Mutating a minibinder against a MazG domain

The target is the putative catalytic core domain-containing protein of the NTP pyrophosphohydrolase MazG type from Anaeromyxobacter.

Target sequence: MSHADAHRAIEKEILGERAGALARAVDALERALLELASAVHGRREHRLREYLLEEACERLWFVVVQREAIGLTRHEVLYEVLRIPAEVRRAMGPRRRR

Starting binder sequence: QLSSATISLISGIRPFLISYLKKKKNPFAIAYLLSSVRKANGNPEAIIRAIVKAILLAVDDDDDDDDDDDDDELRSFAVLLASILRRRR

In silico complex, binder last:
């Protein structure tokens, strides 16, 4: 194996790890959104709903931060594809720092 | 479990997405897509999930060059594919 091939293999592994972290953050966000939607449907406790809303906002923030860390600066595709509720997006404003 | 129309859509999206990722020089999305498709081992649902995530790793609306039509098309594919995943419960 040439030194150039070994270097490329290491670079590929590092890029795969970073992409995997973002993909896992997207999965966590999707789960939080599902739980939030289920709480509206099946429960009457507004404290549970508030907790799940805050969790979804935190997971959205993590995904946004990780996209920005790899150079992606606009997130409309994220909001559209995952159907992020306006309530969750709004809580991501000044209170959530970006 | 997936319709043949959905499987055909997946087959057309993959080469378009790969071409887009090479043009944008996005090594994160290429690495993720290749690894995830390999892990999927032919499972169409796993391939759809990989394609949606690769699009989320690649599309940046801050680009104002001639590629805006490709960005819009990939966004539309991802929205459609994500809706298909949601219908499967």
């Amino acid at each position: 194996m040439s030194h150039a091939d070994a270097h490329r293999a290491i670079e590929k592994e590092i890029l795969g790890e970073r992409a995997g972290a973002l993909a896992r953050a997207v999965d966590a966000l999707e789960r939080a959104l599902l739980e939030l939607a289920s709480a509206v449907h099946g429960r009457r406790e507004h404290r549970l709903r508030e907790y799940l809303l805050e969790e979804a906002c935190e997971r959205l923030w993590f995904v946004v931060v990780q996209r920005e860390a790899i150079g992606l600066t606009r997130h409309e595709v994220l909001y559209e594809v995952l159907r992020i509720p306006a309530e969750v997006r709004r809580a991501m404003g000044p209170r959530r720092r970006r | 479990q997936l319709s043949s129309a959905t499987i055909s859509l997946i087959s057309g999206i993959r080469p378009f997405l790969i071409s887009y990722l090479k043009k944008k020089k996005n090594p994160f999305a290429i690495a993720y897509l290749l690894s995830s498709v390999r892990k999927a081992n032919g499972n169409p649902e796993a391939i759809i999930r990989a394609i949606v995530k690769a699009i989320l790793l690649a599309v940046d609306d801050d680009d104002d060059d001639d590629d805006d039509d490709d960005d819009d098309e990939l966004r539309s594919f991802a929205v459609l594919l994500a809706s298909i995943l949601r219908r499967r419960r």

Every structure and binding outcome described here is a computational prediction, and none has been measured.

The first mutant carries A78Q, in helix 4 of the binder, and its predicted binding is greatly reduced. Ala78 sits against the target's Val81, whereas with glutamine the complex cannot be modelled with confidence. A long polar side chain probably does not fit this close, nonpolar contact. The starting design remains the template.

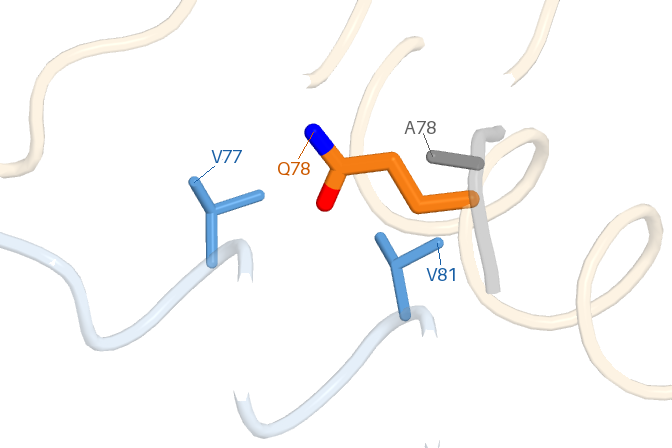
A78Q near target Val77 and Val81, with the old side chain in gray, the new one in orange and target residues in blue. The close-ups each come from a single predicted structure, whose polar contacts are dashed; the text counts only contacts that most of the models share.

D62E, in the loop between binder helices 3 and 4, leaves predicted binding unchanged. Asp62 rests against target Arg74, while the longer glutamate makes a hydrogen bond to target Thr73 instead. One contact replaces another, and the template stays as it is.

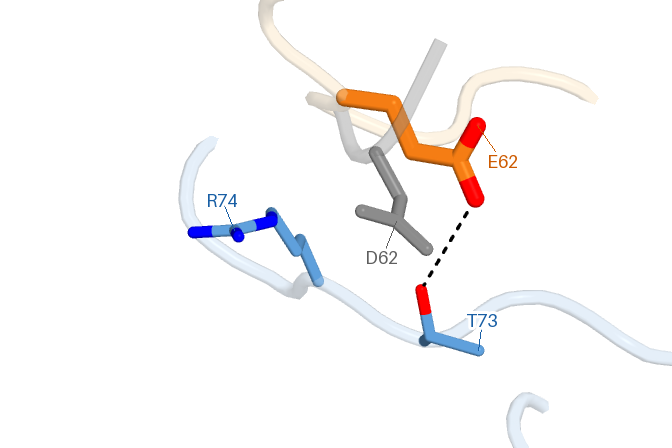
D62E with target Thr73 and Arg74.

With P27M in binder helix 2, predicted binding is about the same. The proline lies against target Leu15, and the methionine finds no lasting contact. The proline's contact therefore seems to contribute little. The mutation is not kept.

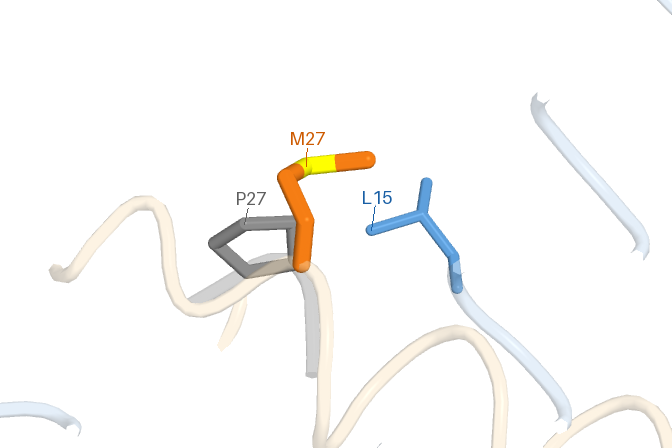
P27M with target Leu15.

S76R, in binder helix 4, has a neutral predicted effect. Neither serine nor arginine makes steady contact with the target, so the added charge has no evident partner there. The template keeps Ser76.

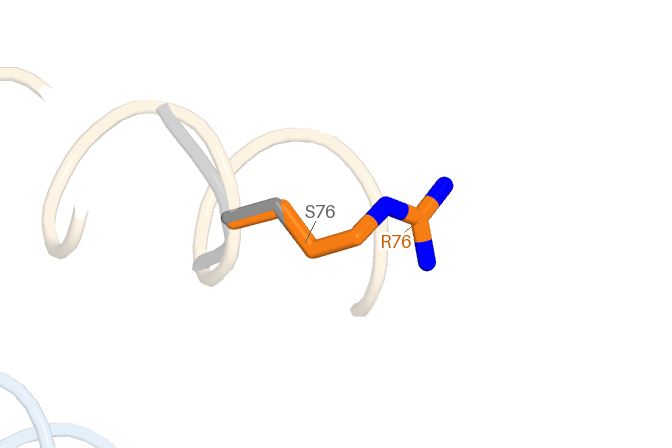
S76R, with no target residue close enough to draw.

The next mutant combines A31N in helix 2 with D61G in the loop, and predicted binding is improved. Binder Ala31 grazes target Leu15, while Asn31 lightly touches target Lys12 and Gly16. Binder Asp61 lies near the like-charged Glu76 of the target, and glycine removes that charge, leaving only a faint contact with target Arg74. Relief of repulsion is a plausible explanation, but the two mutations are not tested apart. This mutant becomes the template.

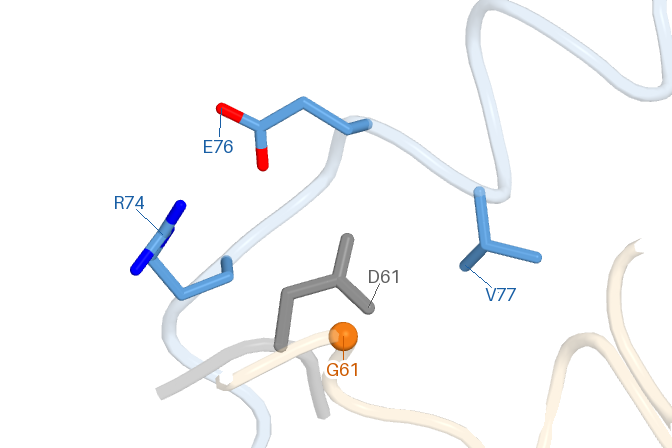
D61G with target Arg74, Glu76 and Val77.

V59E and D60S, both in the binder loop, together have a strongly negative predicted effect. Glu59 retains the valine's backbone hydrogen bond to target Arg67 and its contact with target Val77, but puts a charge beside that nonpolar side chain. Ser60 still touches target Leu72, yet loses the hydrogen bonds from Asp60 to the target backbone at Thr73 and Arg74. A carboxylate is well suited to accepting bonds from backbone amides, and serine is shorter and uncharged. Either mutation could be responsible, and both are dropped.

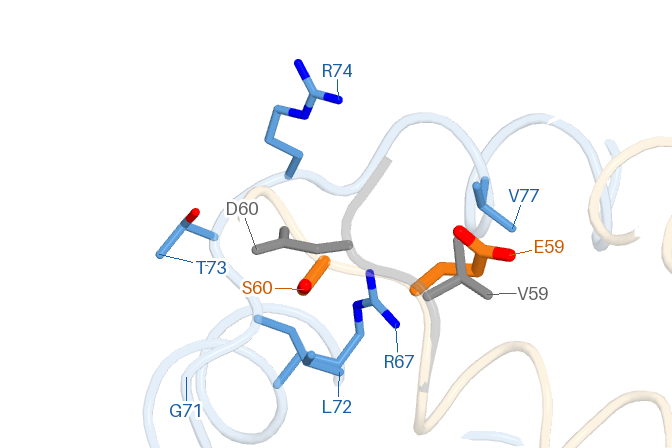
V59E and D60S with target Arg67, Leu72, Thr73, Arg74 and Val77.

Predicted binding falls sharply with K53F in helix 3 and D60N in the loop. In the template, binder Lys53 lies across target Ala23 and Val26 and forms a salt bridge with target Asp27, while binder Asp60 bonds to the target backbone. The mutant gives no reliable model of the complex, so its contacts cannot be read. Phenylalanine cannot form the salt bridge and asparagine lacks the aspartate's charge, and either loss may matter. Neither mutation is kept.

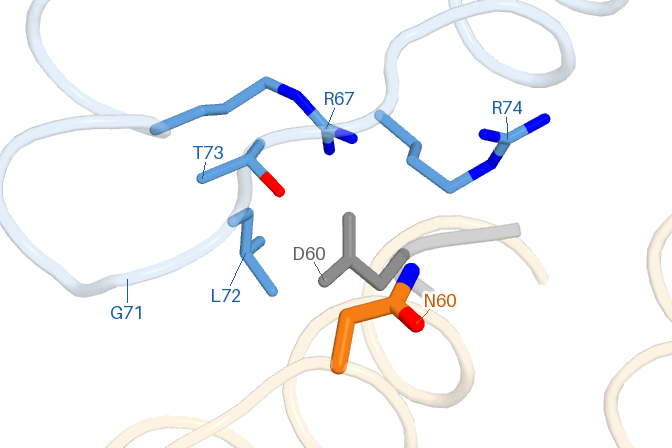
D60N with target Arg67, Gly71, Leu72, Thr73 and Arg74.

Pairing P44E in helix 3 with S76R in helix 4 leaves predicted binding unchanged. Neither position engages the target before or after. Elsewhere, binder Asn31 gains contact with target Leu15, binder Tyr32 with target Ala19, and binder Asp60 a hydrogen bond to target Thr73, but these shifts bring no net benefit. The template is retained.

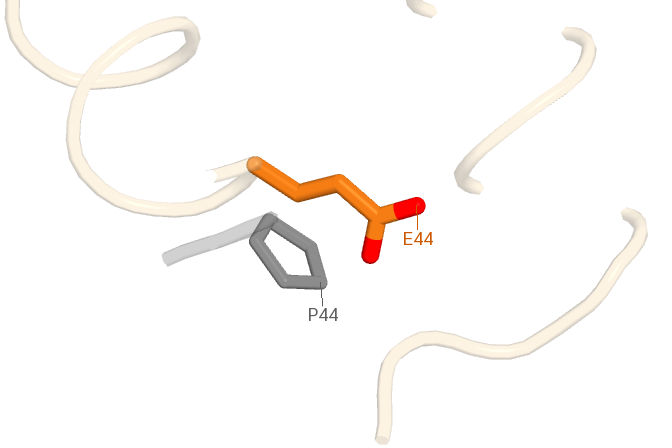
P44E, with no target residue near enough to show.

L57M, in binder helix 3, has a positive predicted effect. In the template, Leu57 contacts only Leu22 of the target, whereas methionine reaches Ala19, Leu22 and Ala23. Binder Tyr32 also regains contact with target Ala19. The small alanines leave a shallow nonpolar surface on the target helix, which the longer, flexible side chain probably covers more fully. This mutant is the new template.

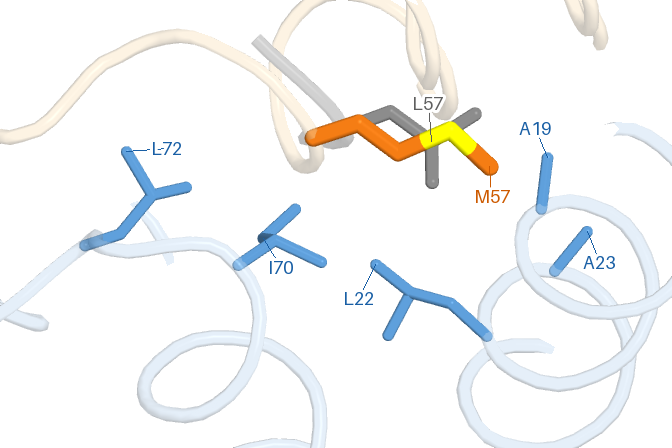
L57M with target Ala19, Leu22, Ala23, Ile70 and Leu72.

For L9F, in binder helix 1, predicted binding is essentially unchanged. Both side chains stay clear of the target. Binder Arg38 comes near the like-charged Lys12 of the target, at no apparent cost. The template keeps Leu9.

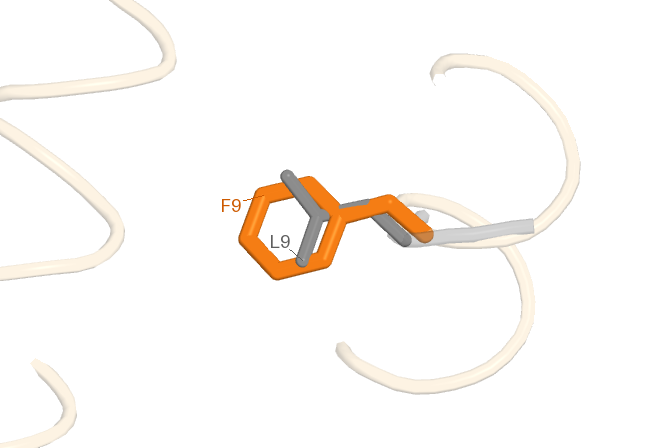
L9F, with no target residue within drawing range.

V37I in binder helix 2 also makes no real difference to predicted binding. Neither valine nor the slightly larger isoleucine holds a contact with the target, and the mutation is set aside.

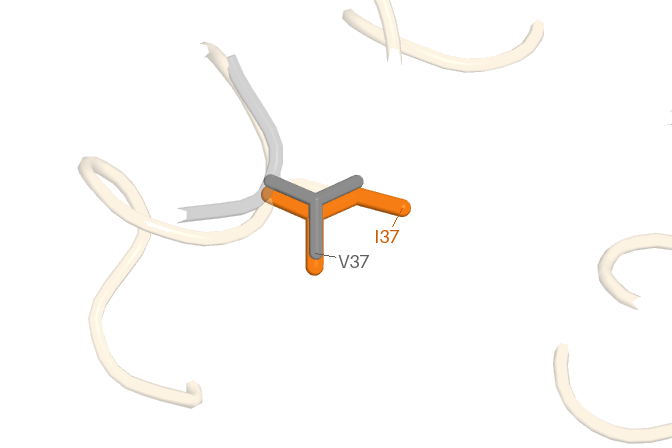
V37I, with no target residue close enough to appear.

The mutant with Y32W in helix 2 and K53V in helix 3 shows reduced predicted binding. Trp32 touches the same target residues as the tyrosine, Ala19 and Ala23. Val53 keeps target Ala23 but loses target Val26 and the salt bridge to Asp27, and binder Met57 loses its own contact with Ala23. The missing reach and charge of lysine are a likely cause, consistent with the K53F mutant, although the bulkier tryptophan may also disturb its neighbours. The template is unaltered.

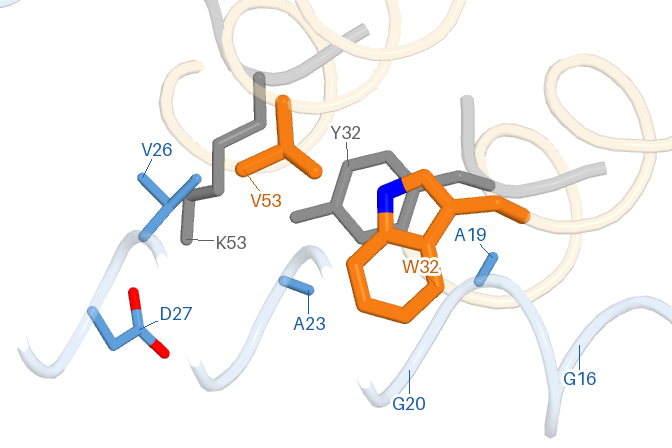
Y32W and K53V with target Ala19, Ala23, Val26 and Asp27.

D60E in the loop with R75N in helix 4 has a negative predicted effect. Binder Glu60 preserves the contact with target Leu72 and the bonds to the backbone of Thr73 and Arg74, and adds another hydrogen bond to Thr73. Binder Asp62 gains a salt bridge with target Arg74. Binder Asn75 still touches target Val77, but offers target Glu80 only a hydrogen bond where arginine lay along it and formed a salt bridge. That loss may outweigh the gains, though a cost from the longer Glu60 cannot be excluded. Both mutations are discarded.

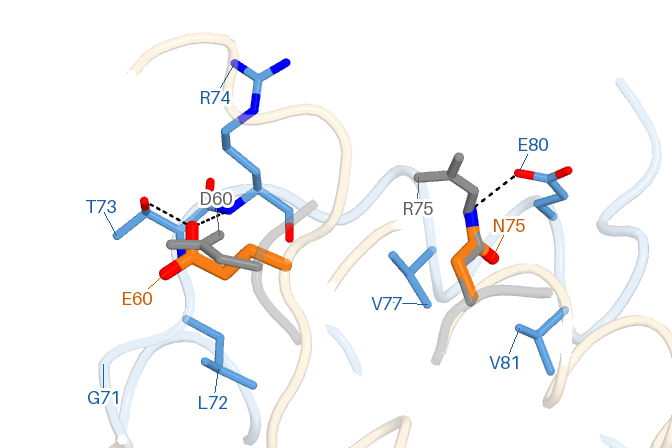
D60E and R75N with target Leu72, Thr73, Arg74, Val77 and Glu80.

With N31T in binder helix 2, predicted binding is unchanged. In the current template Asn31 lies against target Leu15, and threonine does likewise, while binder Tyr32 loses contact with target Ala19. Either small polar residue seems acceptable here, and Asn31 stays.

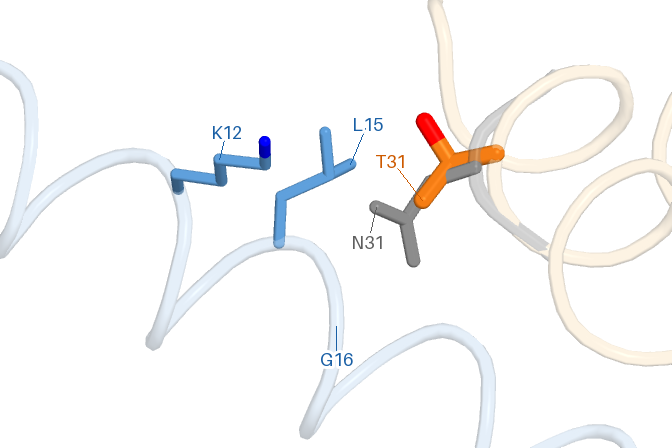
N31T with target Lys12, Leu15 and Gly16.

F28L, in the same binder helix, improves predicted binding. Phe28 contacts target Leu15, Arg18 and Ile70. Leucine keeps Arg18 and Ile70 and exchanges Leu15 for Ala19. The smaller aliphatic side chain may settle between the two target helices more easily than a rigid ring, although the contacts alone do not establish this. The mutant becomes the template.

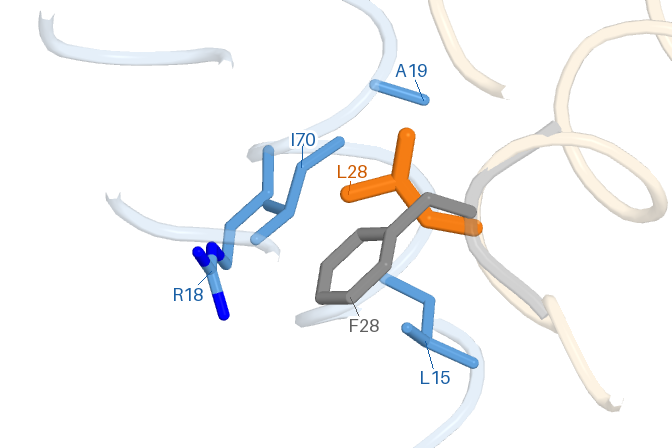
F28L with target Leu15, Arg18, Ala19 and Ile70.

A78L and A82F, both in binder helix 4, reduce predicted binding by a large margin. Leu78 touches target Val81 as the alanine does. Phe82 contacts target Val81 and Leu82 where alanine only brushes Val81, and binder Leu56 also gains target Leu82. However, binder Arg75 loses target Val77, and binder Arg86 loses its hydrogen bond to the backbone of target Val81. The added bulk probably displaces helix 4. This agrees with A78Q, though the share of A82F is unknown. Both alanines stay in the template.

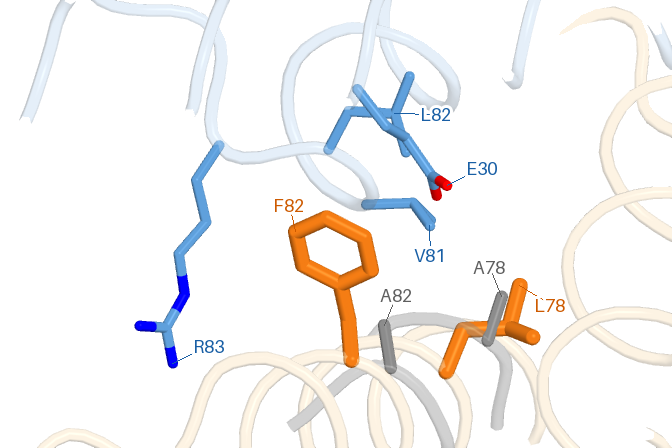
A78L and A82F with target Glu30, Val81, Leu82 and Arg83.

M57F in helix 3 with D62L in the loop has a neutral predicted effect. Binder Phe57 keeps target Leu22 and Ala23 but loses Ala19. Binder Leu62 makes a backbone hydrogen bond to target Arg74, which the aspartate only grazes. Binder Leu56 gains contact with target Leu82, and binder Asp60 with target Arg74. The gains and the loss may offset each other, and the mutations are not carried forward.

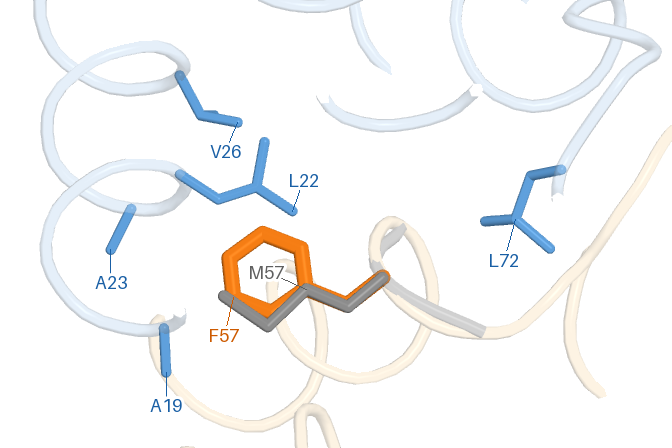
M57F with target Ala19, Leu22, Ala23, Val26 and Leu72.

The best design is the template carrying F28L, A31N, L57M and D61G. Its modelled interface is confident, and its predicted binding is greatly improved over the starting design.

Final binder sequence: QLSSATISLISGIRPFLISYLKKKKNPLAINYLLSSVRKANGNPEAIIRAIVKAILMAVDGDDDDDDDDDDDELRSFAVLLASILRRRR

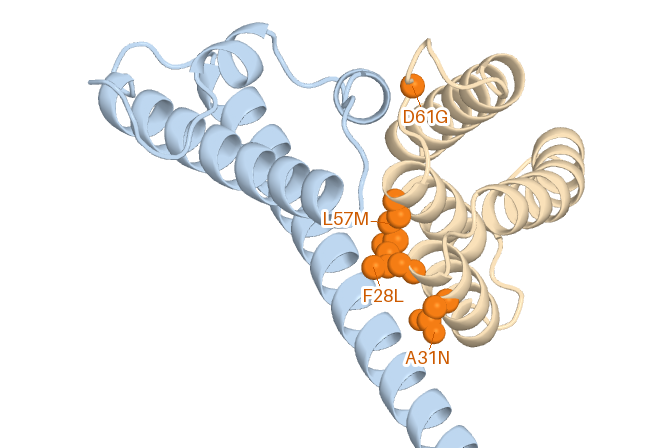
The final complex, with the target in pale blue, the binder in pale orange and side chains that differ from the start as orange spheres.

For this target, the predictions favor closely fitted nonpolar contacts with charged residues at their edges. Binder Leu28 and Met57, alongside Tyr32, cover the surface around target Ala19, Leu22, Ala23 and Ile70. Leucine is preferred to phenylalanine at position 28, and methionine to leucine at 57, where phenylalanine may also be tolerated. Binder Leu56, Val59, Ala78 and Val79 cover the patch around target Val77, Leu78 and Val81, and the backbone at 56 and 59 bonds to target Arg67.

The predictions also favor long basic side chains at binder positions 53 and 75, facing target Asp27 and Glu80, and aspartate at 60 for the target backbone at Thr73 and Arg74. The evidence for these comes from paired mutations, as does the case against an acid at binder position 59 or 61 and against bulk at 82. Enlarging binder Ala78 is best avoided, since glutamine alone there is strongly disfavored. Binder positions 27, 31 and 62 tolerate some variation, and the mutations tried away from the interface, at 9, 37, 44 and 76, offer no predicted gain.